# Reading an antibody interface with a bacterial DUF4250 protein

Our target was a bacterial DUF4250 domain-containing protein: MKIDAEKTDINILLSIVNMKLRDDFSDLDDFSAYYDIKKEALEERLKNHGYEYSVSNKQFIKKA

Our starting binder was an antibody Fv: VH: EVQLVQSGAEVKKPGESLKISCKGSGYTSDKNAIGWVRQMPGKGLEWMGYILMNLGTTRYSEKFKVQVTISADKSISTAYLQWSSLKASDTAMYYCARRLIIKGRPKGFDVWGQGTLVTVSS VL: DIVMTQTPLSLSVTPGQPASISCRSSQSVLHRDGKNLLHWYLQKPGQSPQLLIYEASNRASGVPDRFSGSGSGTDFTLKISRVEAEDVGVYYCMQNRKLPITFGQGTKVEIK

A model of the two together, with the target as the first chain:
């Protein structure tokens, strides 16, 4: 599976990323390296849509 | 077979810079994390940090975050550990070790370099 | 940080006798899928560390079956059913459940 942090629809991206973090990876670093995704690009795009990575939840969550 | 070969022993004076290397070979995957581990004379193992070879992402133990720089040149499968200004307290054996990046749980370090002895003395 | 505490720090064993090493973590190293992110290494004199046991109980390739690991959560044990001369060295537990990765202090195993 190939995940494009810049082109994939934002709702689909959020859903896939959070699902993979929940089910398949111990942290964002391993997820990003496994899929060859620049972590900073992923974080920036989700931040621009109101989502921030929560280390404790291991998920991108809506910013309060 | 996967191997990590480190650069040779170093004898340095306080204040000098140093960059040591860890070259990997025999990889069957490009998803490798290379960690650096310090062992001071007669002491145990201390994790310093790692680099994800395919992305260049680094993480540091807080103890070492401002003391060293971890980097890599993935075109030659080589990771580096670097000091801008060595101290006598940096005298130690330094190991590199590889962990595969896989789905599921991260495994432990399964391949280790032979170590690089760094001696810093006046 | 997760602190890893090993006991004993030193162990002198008659050849052919069993040995047991304890590793306790200050926080659980249990992953939500039921596996413990706890690993055991042996550093023989003058050598690099080598992986013995991964995920608390799985022997690495080439490791003799006299080595076994057990435990969960915060309490872990490495056992050697019959210690041989080649088993001399320092044994370390390590967790990678949370950063920073941390090792126990080491247990030196000697033959008497």
């Amino acid at each position: 599976m190939k995940i494009d942090a810049e082109k994939t629809d934002i709702n689909i991206l959020l859903s896939i990323v959070n699902m993979k973090l929940r089910d398949d990876f111990s942290d964002l670093d391993d997820f990003s390296a496994y899929y060859d995704i620049k972590k900073e690009a992923l974080e920036e795009r989700l931040k621009n849509h109101g989502y921030e990575y929560s280390v404790s939840n291991k998920q991108f969550i809506k910013k309060a | 077979e996967v191997q990590l070969v480190q650069s040779g022993a170093e004898v340095k004076k306080p204040g000098e810079s140093l960059k040591i290397s860890c070259k990997g070979s025999g990889y069957t995957s490009d998803k490798n994390a290379i960690g650096w581990v310090r062992q001071m004379p007669g002491k145990g193992l201390e994790w310093m940090g790692y680099i994800l070879m395919n992305l260049g992402t680094t993480r540091y133990s807080e103890k070492f975050k401002v003391q060293v720089t971890i980097s890599a040149d993935k075109s030659i499968s080589t990771a580096y550990l670097q000091w801008s200004s060595l101290k006598a307290s940096d005298t130690a054996m330094y190991y590199c070790a590889r962990r595969l990046i896989i789905k599921g749980r991260p495994k432990g370090f399964d391949v280790w370099g032979q170590g690089t002895l760094v001696t810093v003395s006046s | 940080d997760i602190v890893m505490t090993q006991t004993p720090l030193s162990l002198s064993v008659t050849p052919g006798q069993p040995a047991s090493i304890s590793c306790r973590s200050s926080q659980s190293v249990l992953h939500r899928d039921g596996k413990n992110l706890l690993h055991w290494y042996l550093q023989k004199p003058g050598q690099s560390p080598q992986l013995l046991i991964y995920e608390a109980s799985n022997r690495a390739s080439g490791v003799p079956d006299r080595f076994s690991g057990s435990g969960s959560g915060t309490d872990f044990t490495l056992k050697i059913s019959r210690v041989e001369a080649e088993d001399v060295g320092v044994y370390y537990c390590m967790q990678n459940r949370k950063l920073p990765i941390t090792f126990g202090q080491g247990t030196k195993v000697e033959i008497k």

The site was largely helical and rich in acid. Its main stretch ran from L21 to K39, where aspartates such as D24, D29, D30 and D36 lay among the less polar F25, A33 and Y34. A second patch ran from V55 to Q59.

We will mark the binder's heavy and light chains with H: and L:, leave target residues bare, and number each chain sequentially. Keep in mind that every structure and binding effect here was predicted by computer, and none was measured at the bench.

## 1. H:G104R

We begin in CDR-H3 with H:G104R, which left predicted affinity about where it started. Glycine had made a backbone-to-backbone hydrogen bond with D24, and arginine made the same one. That bond needed no side chain, which may explain the tolerance. The starting design remained the running best.

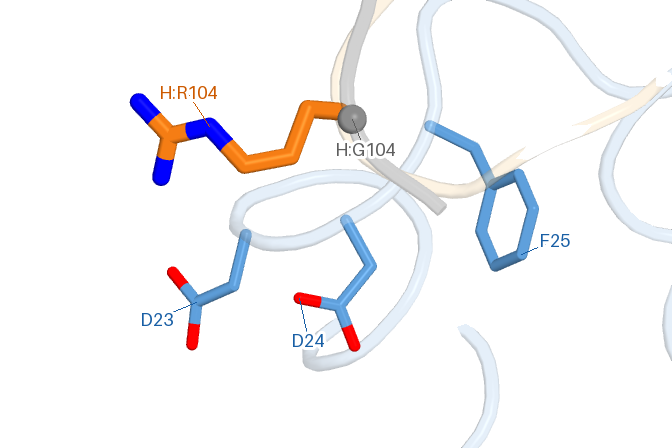
H:G104R is shown beside D23, D24 and F25, with the old side chain in gray, the new one in orange and target residues in blue. In every panel, a dashed line is a polar contact in that particular model; the text counts only contacts that most of the models share.

## 2. H:N54R

With H:N54R, in CDR-H2, predicted affinity fell sharply. Asparagine had rested against A33 and hydrogen-bonded to both the A33 backbone and D36. Arginine might seem a natural partner for an aspartate, but this design had no reliable pose, so we can only suspect that it was too long for the spot.

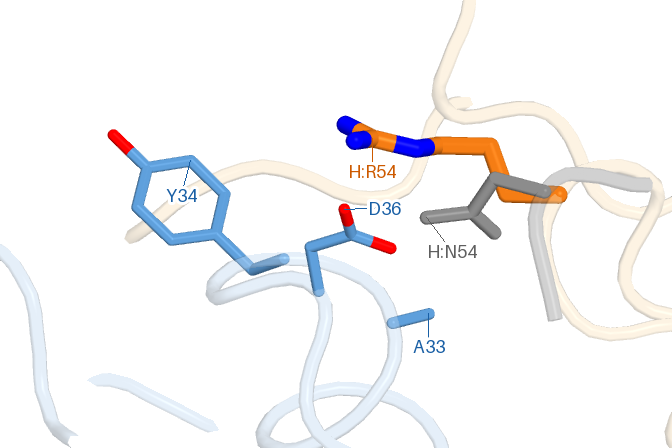
H:N54R is shown with A33, Y34 and D36.

## 3. H:N54D

At the same position, H:N54D underperformed the running best badly in silico. Again the complex could not be placed with confidence. Aspartate has nearly the shape of asparagine, but its charged side chain cannot donate a hydrogen bond and would plausibly repel D36.

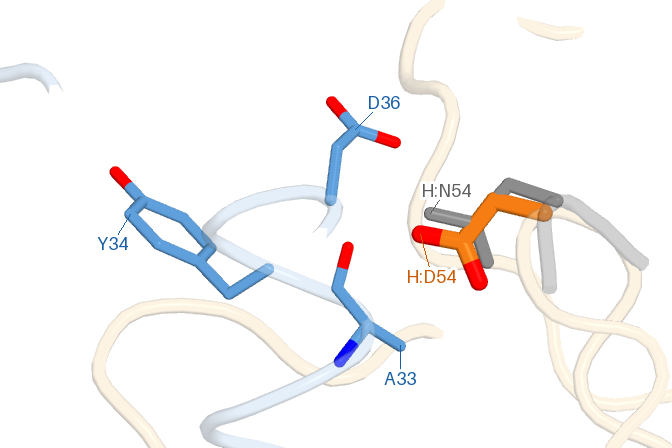
H:N54D is laid onto the earlier design's pose, beside A33, Y34 and D36.

## 4. H:K103P and H:P106N

This design paired H:K103P with H:P106N in CDR-H3, and predicted affinity rose. Lysine had lain against D24, F25 and Y34 with its charge close to K20. Proline kept that packing without the like charge. Meanwhile, H:N106 only grazed S26, where H:P106 had packed.

The neighbors shifted too. H:I101 traded A33 for F25, and L:H31 picked up S26 and a hydrogen bond to the F25 backbone. L:R32 lost its bond to the R22 backbone and no longer sat near the like-charged K58. Reduced repulsion may have helped, but we cannot credit either substitution alone. Both were carried forward in the new running best.

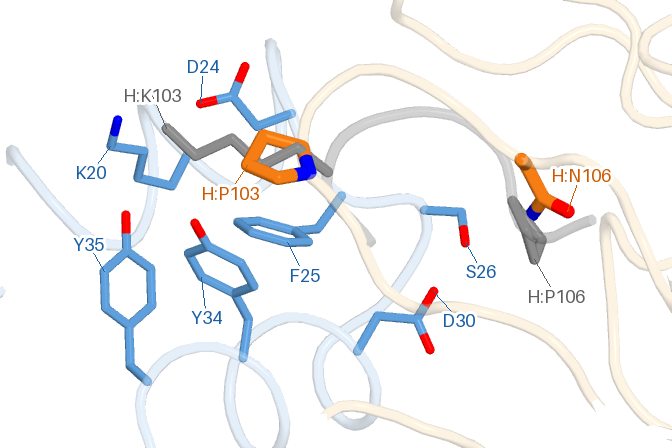
H:K103P and H:P106N are shown among K20, D24, F25, S26, D30, Y34 and Y35.

## 5. H:L55I

Back in CDR-H2, H:L55I made no real difference to predicted affinity. Isoleucine covered S32, A33 and D36 as leucine had, and H:R59 gained packing against D29. Either branching pattern seemed to fit, and leucine stayed.

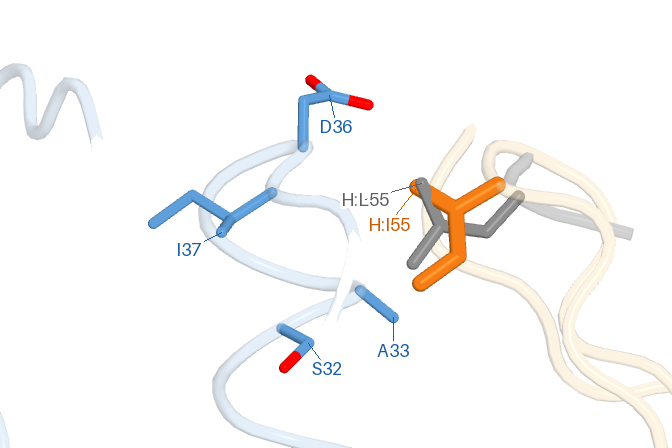
H:L55I appears with S32, A33, D36 and I37.

## 6. H:L52I

The same exchange nearby, H:L52I, roughly matched the running best in silico. Both side chains sat against D29 and A33. Packing was lost between H:N54 and A33, H:I101 and F25, and L:R32 and R22, apparently at little cost. The substitution was not kept.

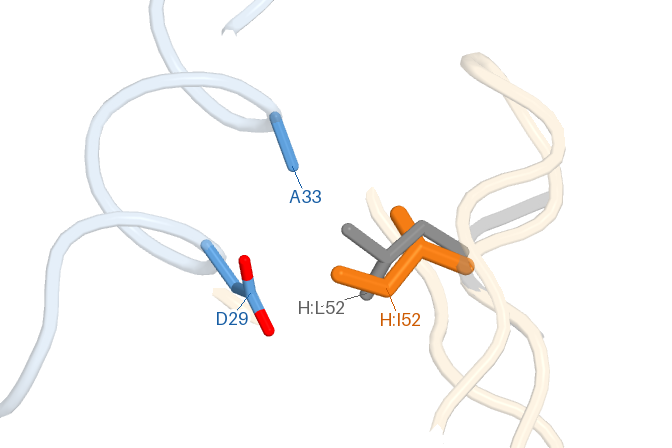
H:L52I appears with D29 and A33.

## 7. H:L52F and H:G104N

When H:L52F was combined with H:G104N, predicted affinity held about level. Phenylalanine still met D29 and A33, and asparagine preserved the backbone bond to D24. H:K31 and H:I101 gained contacts with Y34, while H:N54 lost its packing on A33 and the hydrogen bonds from H:Y50 to D29 and L:H31 to F25 disappeared. Gains and losses may have cancelled, and neither substitution went forward.

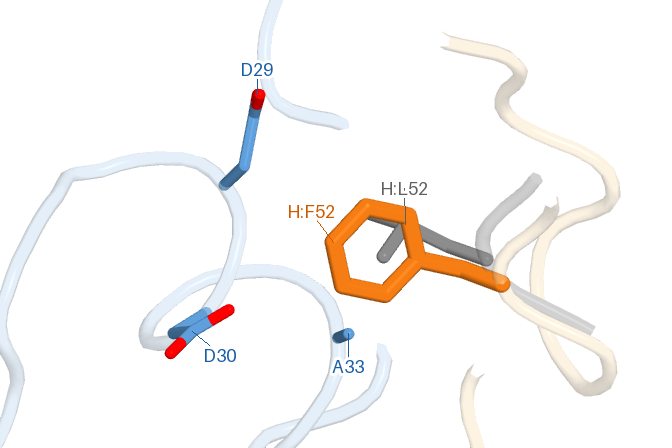
H:L52F is shown with D29, D30 and A33.

## 8. H:N54Y and L:H31T

Next came H:N54Y with L:H31T in CDR-L1, and predicted affinity fell steeply. Tyrosine leaned on D36 but made neither of asparagine's hydrogen bonds. Threonine found no lasting contact, whereas histidine had engaged S26 and the F25 backbone. Other binder residues lost contacts with F25, R22 and K58. Our earlier results make H:N54Y a suspect, though this pair could not settle the blame.

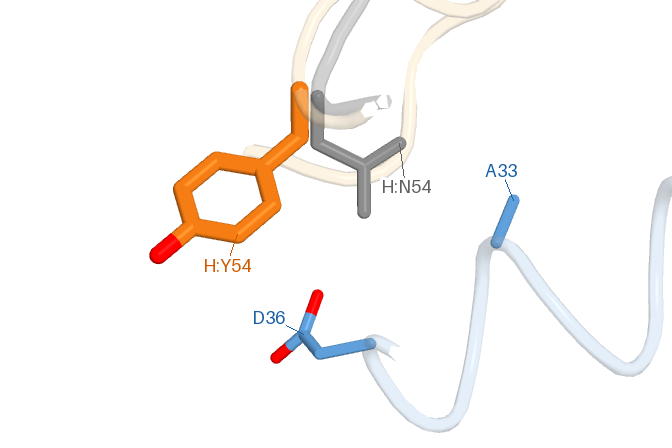
H:N54Y is shown with A33 and D36.

## 9. H:K31F

In CDR-H1, H:K31F underperformed by a wide margin in silico. Lysine had lain along Y34 and formed a salt bridge with D36. Phenylalanine touched both Y34 and A33 but offered no charge, so the added packing was probably a poor exchange for the salt bridge.

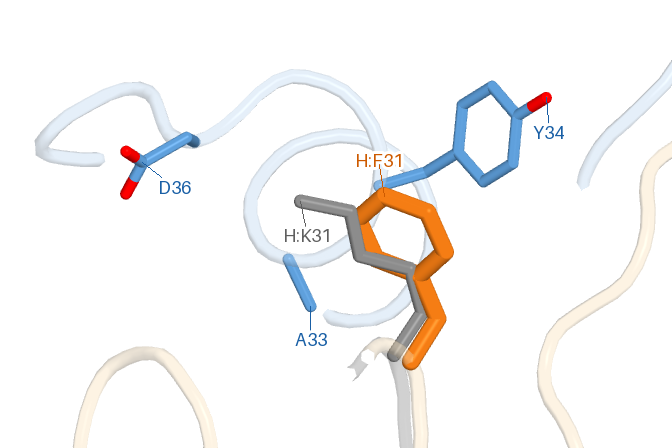
H:K31F is seen beside A33, Y34 and D36.

## 10. L:H31M and L:R32T

Changing adjacent CDR-L1 residues, L:H31M and L:R32T, hardly moved predicted affinity. Methionine stayed against S26 but lost the bond to the F25 backbone. Threonine bonded to the R22 backbone, replacing arginine's packing on R22 and Q59 and its bond to the N57 backbone. Elsewhere, H:R59 gained packing on D29 and L:R97 lost its backbone bond to K58. This loop seemed to accept more than one arrangement, and the running best stood.

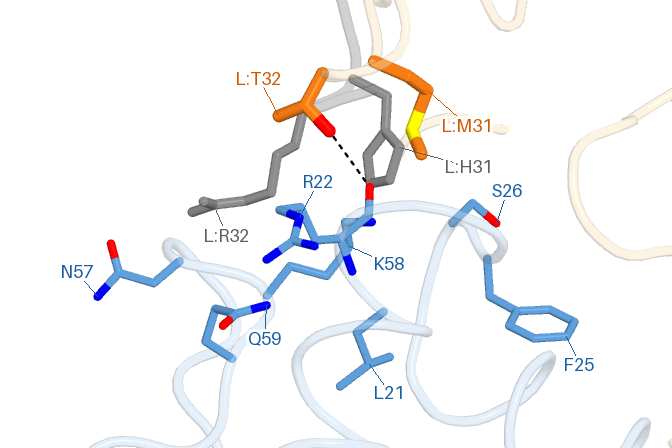
L:H31M and L:R32T are shown among L21, R22, F25, S26, N57, K58 and Q59.

## 11. H:N54I

We return to CDR-H2 for H:N54I, with which predicted affinity fell. Isoleucine packed against D36, but the hydrogen bonds to D36 and the A33 backbone were gone. L:R32 also let go of R22 and N57, and new contacts elsewhere with Y34 and K58 did not make up the difference. Taken with the arginine, aspartate and tyrosine designs, this suggested a need for a compact, neutral hydrogen-bond donor.

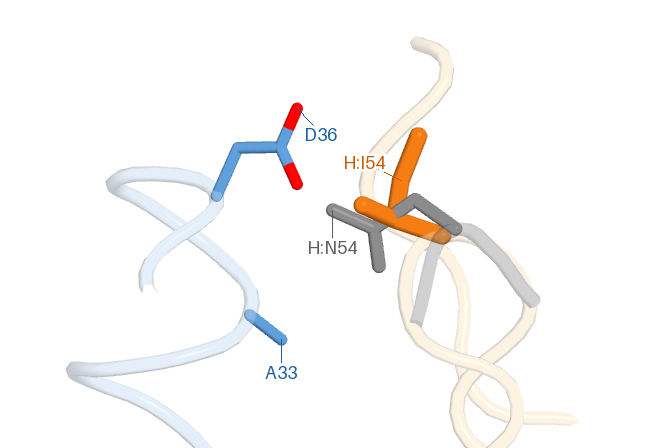
H:N54I is seen beside A33 and D36.

## 12. H:R99H

H:R99H, near the base of CDR-H3, brought a large fall in predicted affinity. Arginine had formed a salt bridge with D30. Histidine is shorter and mostly uncharged at neutral pH, so it probably could not sustain that pairing, although there was no trustworthy pose to confirm this.

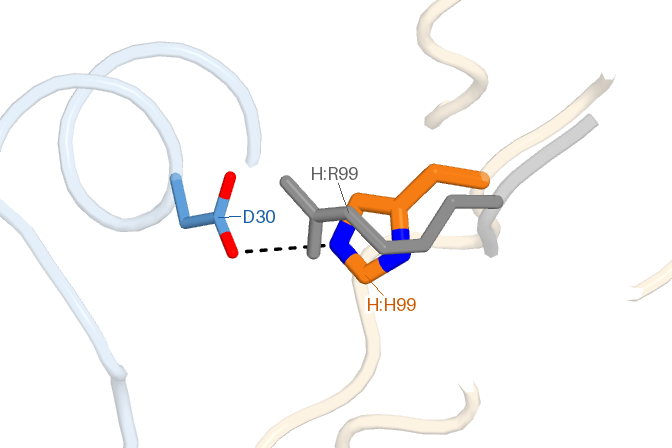
H:R99H is shown with D30.

## 13. H:P103G

Farther along that loop, H:P103G underperformed the running best in silico. Proline had nestled against D24, F25 and Y34, which glycine scarcely reached, and H:I101 lost F25 as well. Since both residues are neutral, proline seemed to offer more than the absence of lysine's charge, perhaps through its packing surface or its stiffening of the loop.

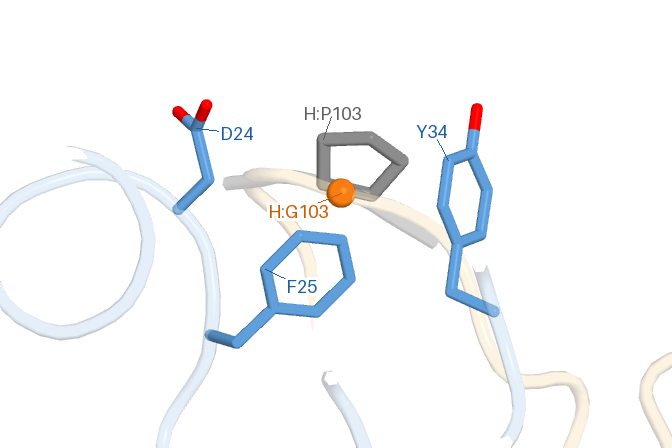
H:P103G appears with D24, F25 and Y34.

## 14. H:I102Y

Next door, H:I102Y left predicted affinity essentially unchanged. Isoleucine had only brushed D24, F25 and Y34, and tyrosine brushed D24 and F25. Neither appeared to contribute much, and isoleucine remained.

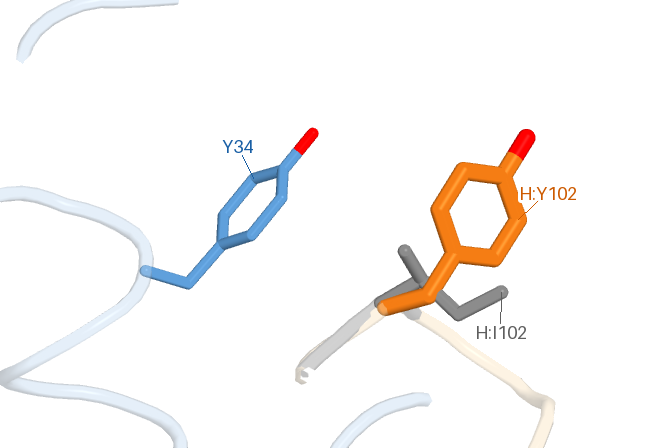
H:I102Y appears with Y34.

## 15. L:R97Y

Over in CDR-L3, L:R97Y outperformed the running best in silico. Arginine had hydrogen-bonded to K58 through its own backbone while holding a positive charge near that lysine. Tyrosine kept the bond and packed against K58. An aromatic ring can lie along lysine's hydrocarbon stem, so the likely benefit was packing in place of repulsion. This design became the running best.

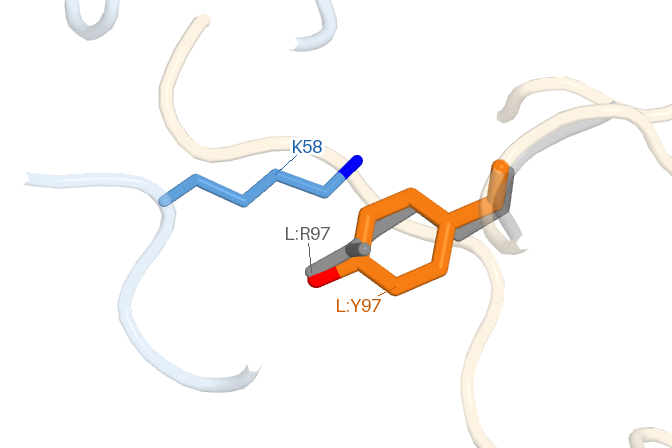
L:R97Y is shown with K58.

## 16. L:K98L

One residue along, L:K98L raised predicted affinity and was carried forward. Lysine had made no stable contact, and leucine only skimmed V55 and K58, so direct contacts hardly explained the result. Removing positive charge near K58 may have helped.

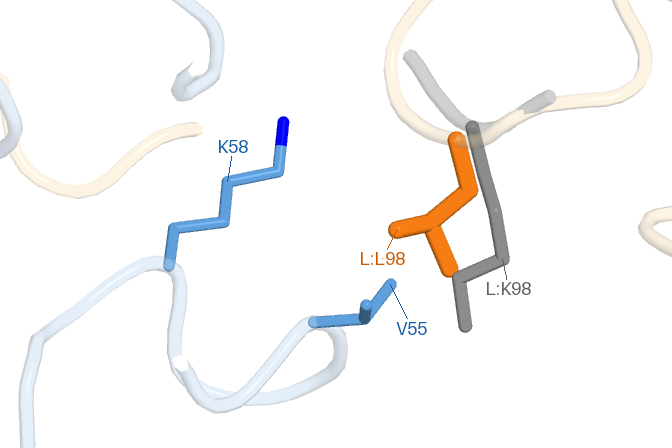
L:K98L is shown with V55 and K58.

## What this target asked of a binder

The best design overall was design 16, carrying H:K103P, H:P106N, L:R97Y and L:K98L: VH: EVQLVQSGAEVKKPGESLKISCKGSGYTSDKNAIGWVRQMPGKGLEWMGYILMNLGTTRYSEKFKVQVTISADKSISTAYLQWSSLKASDTAMYYCARRLIIPGRNKGFDVWGQGTLVTVSS VL: DIVMTQTPLSLSVTPGQPASISCRSSQSVLHRDGKNLLHWYLQKPGQSPQLLIYEASNRASGVPDRFSGSGSGTDFTLKISRVEAEDVGVYYCMQNYLLPITFGQGTKVEIK

It far outperformed the start in silico, and its interface was modelled with confidence.

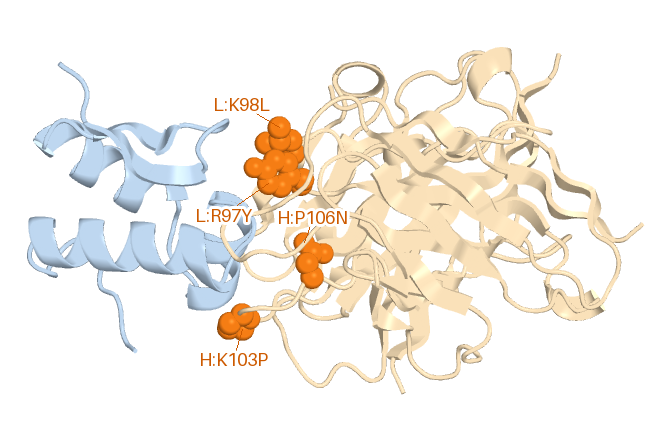
The whole final complex is shown with the target in pale blue, the binder in pale orange and side chains that differ from the start as orange spheres.

So what should we take away? The predictions favored positive charge where it met a particular aspartate, with H:K31 at D36 and H:R99 at D30. They also favored the small amide of H:N54, bonded to D36 and the A33 backbone. Near the target's lysines they preferred uncharged residues: H:P103 against D24, F25 and Y34, aromatic L:Y97 against K58, and L:L98 beside it.

There was more freedom elsewhere. H:L52 and H:L55 accepted the other hydrophobic side chains tried, H:G104 kept its backbone bond through both replacements, and H:I102 tolerated tyrosine. What the predictions argued against was giving up either of those two salt bridges, replacing H:N54, trimming H:P103 to glycine, or placing positive charge beside K58 and possibly K20, however acidic the site looked as a whole.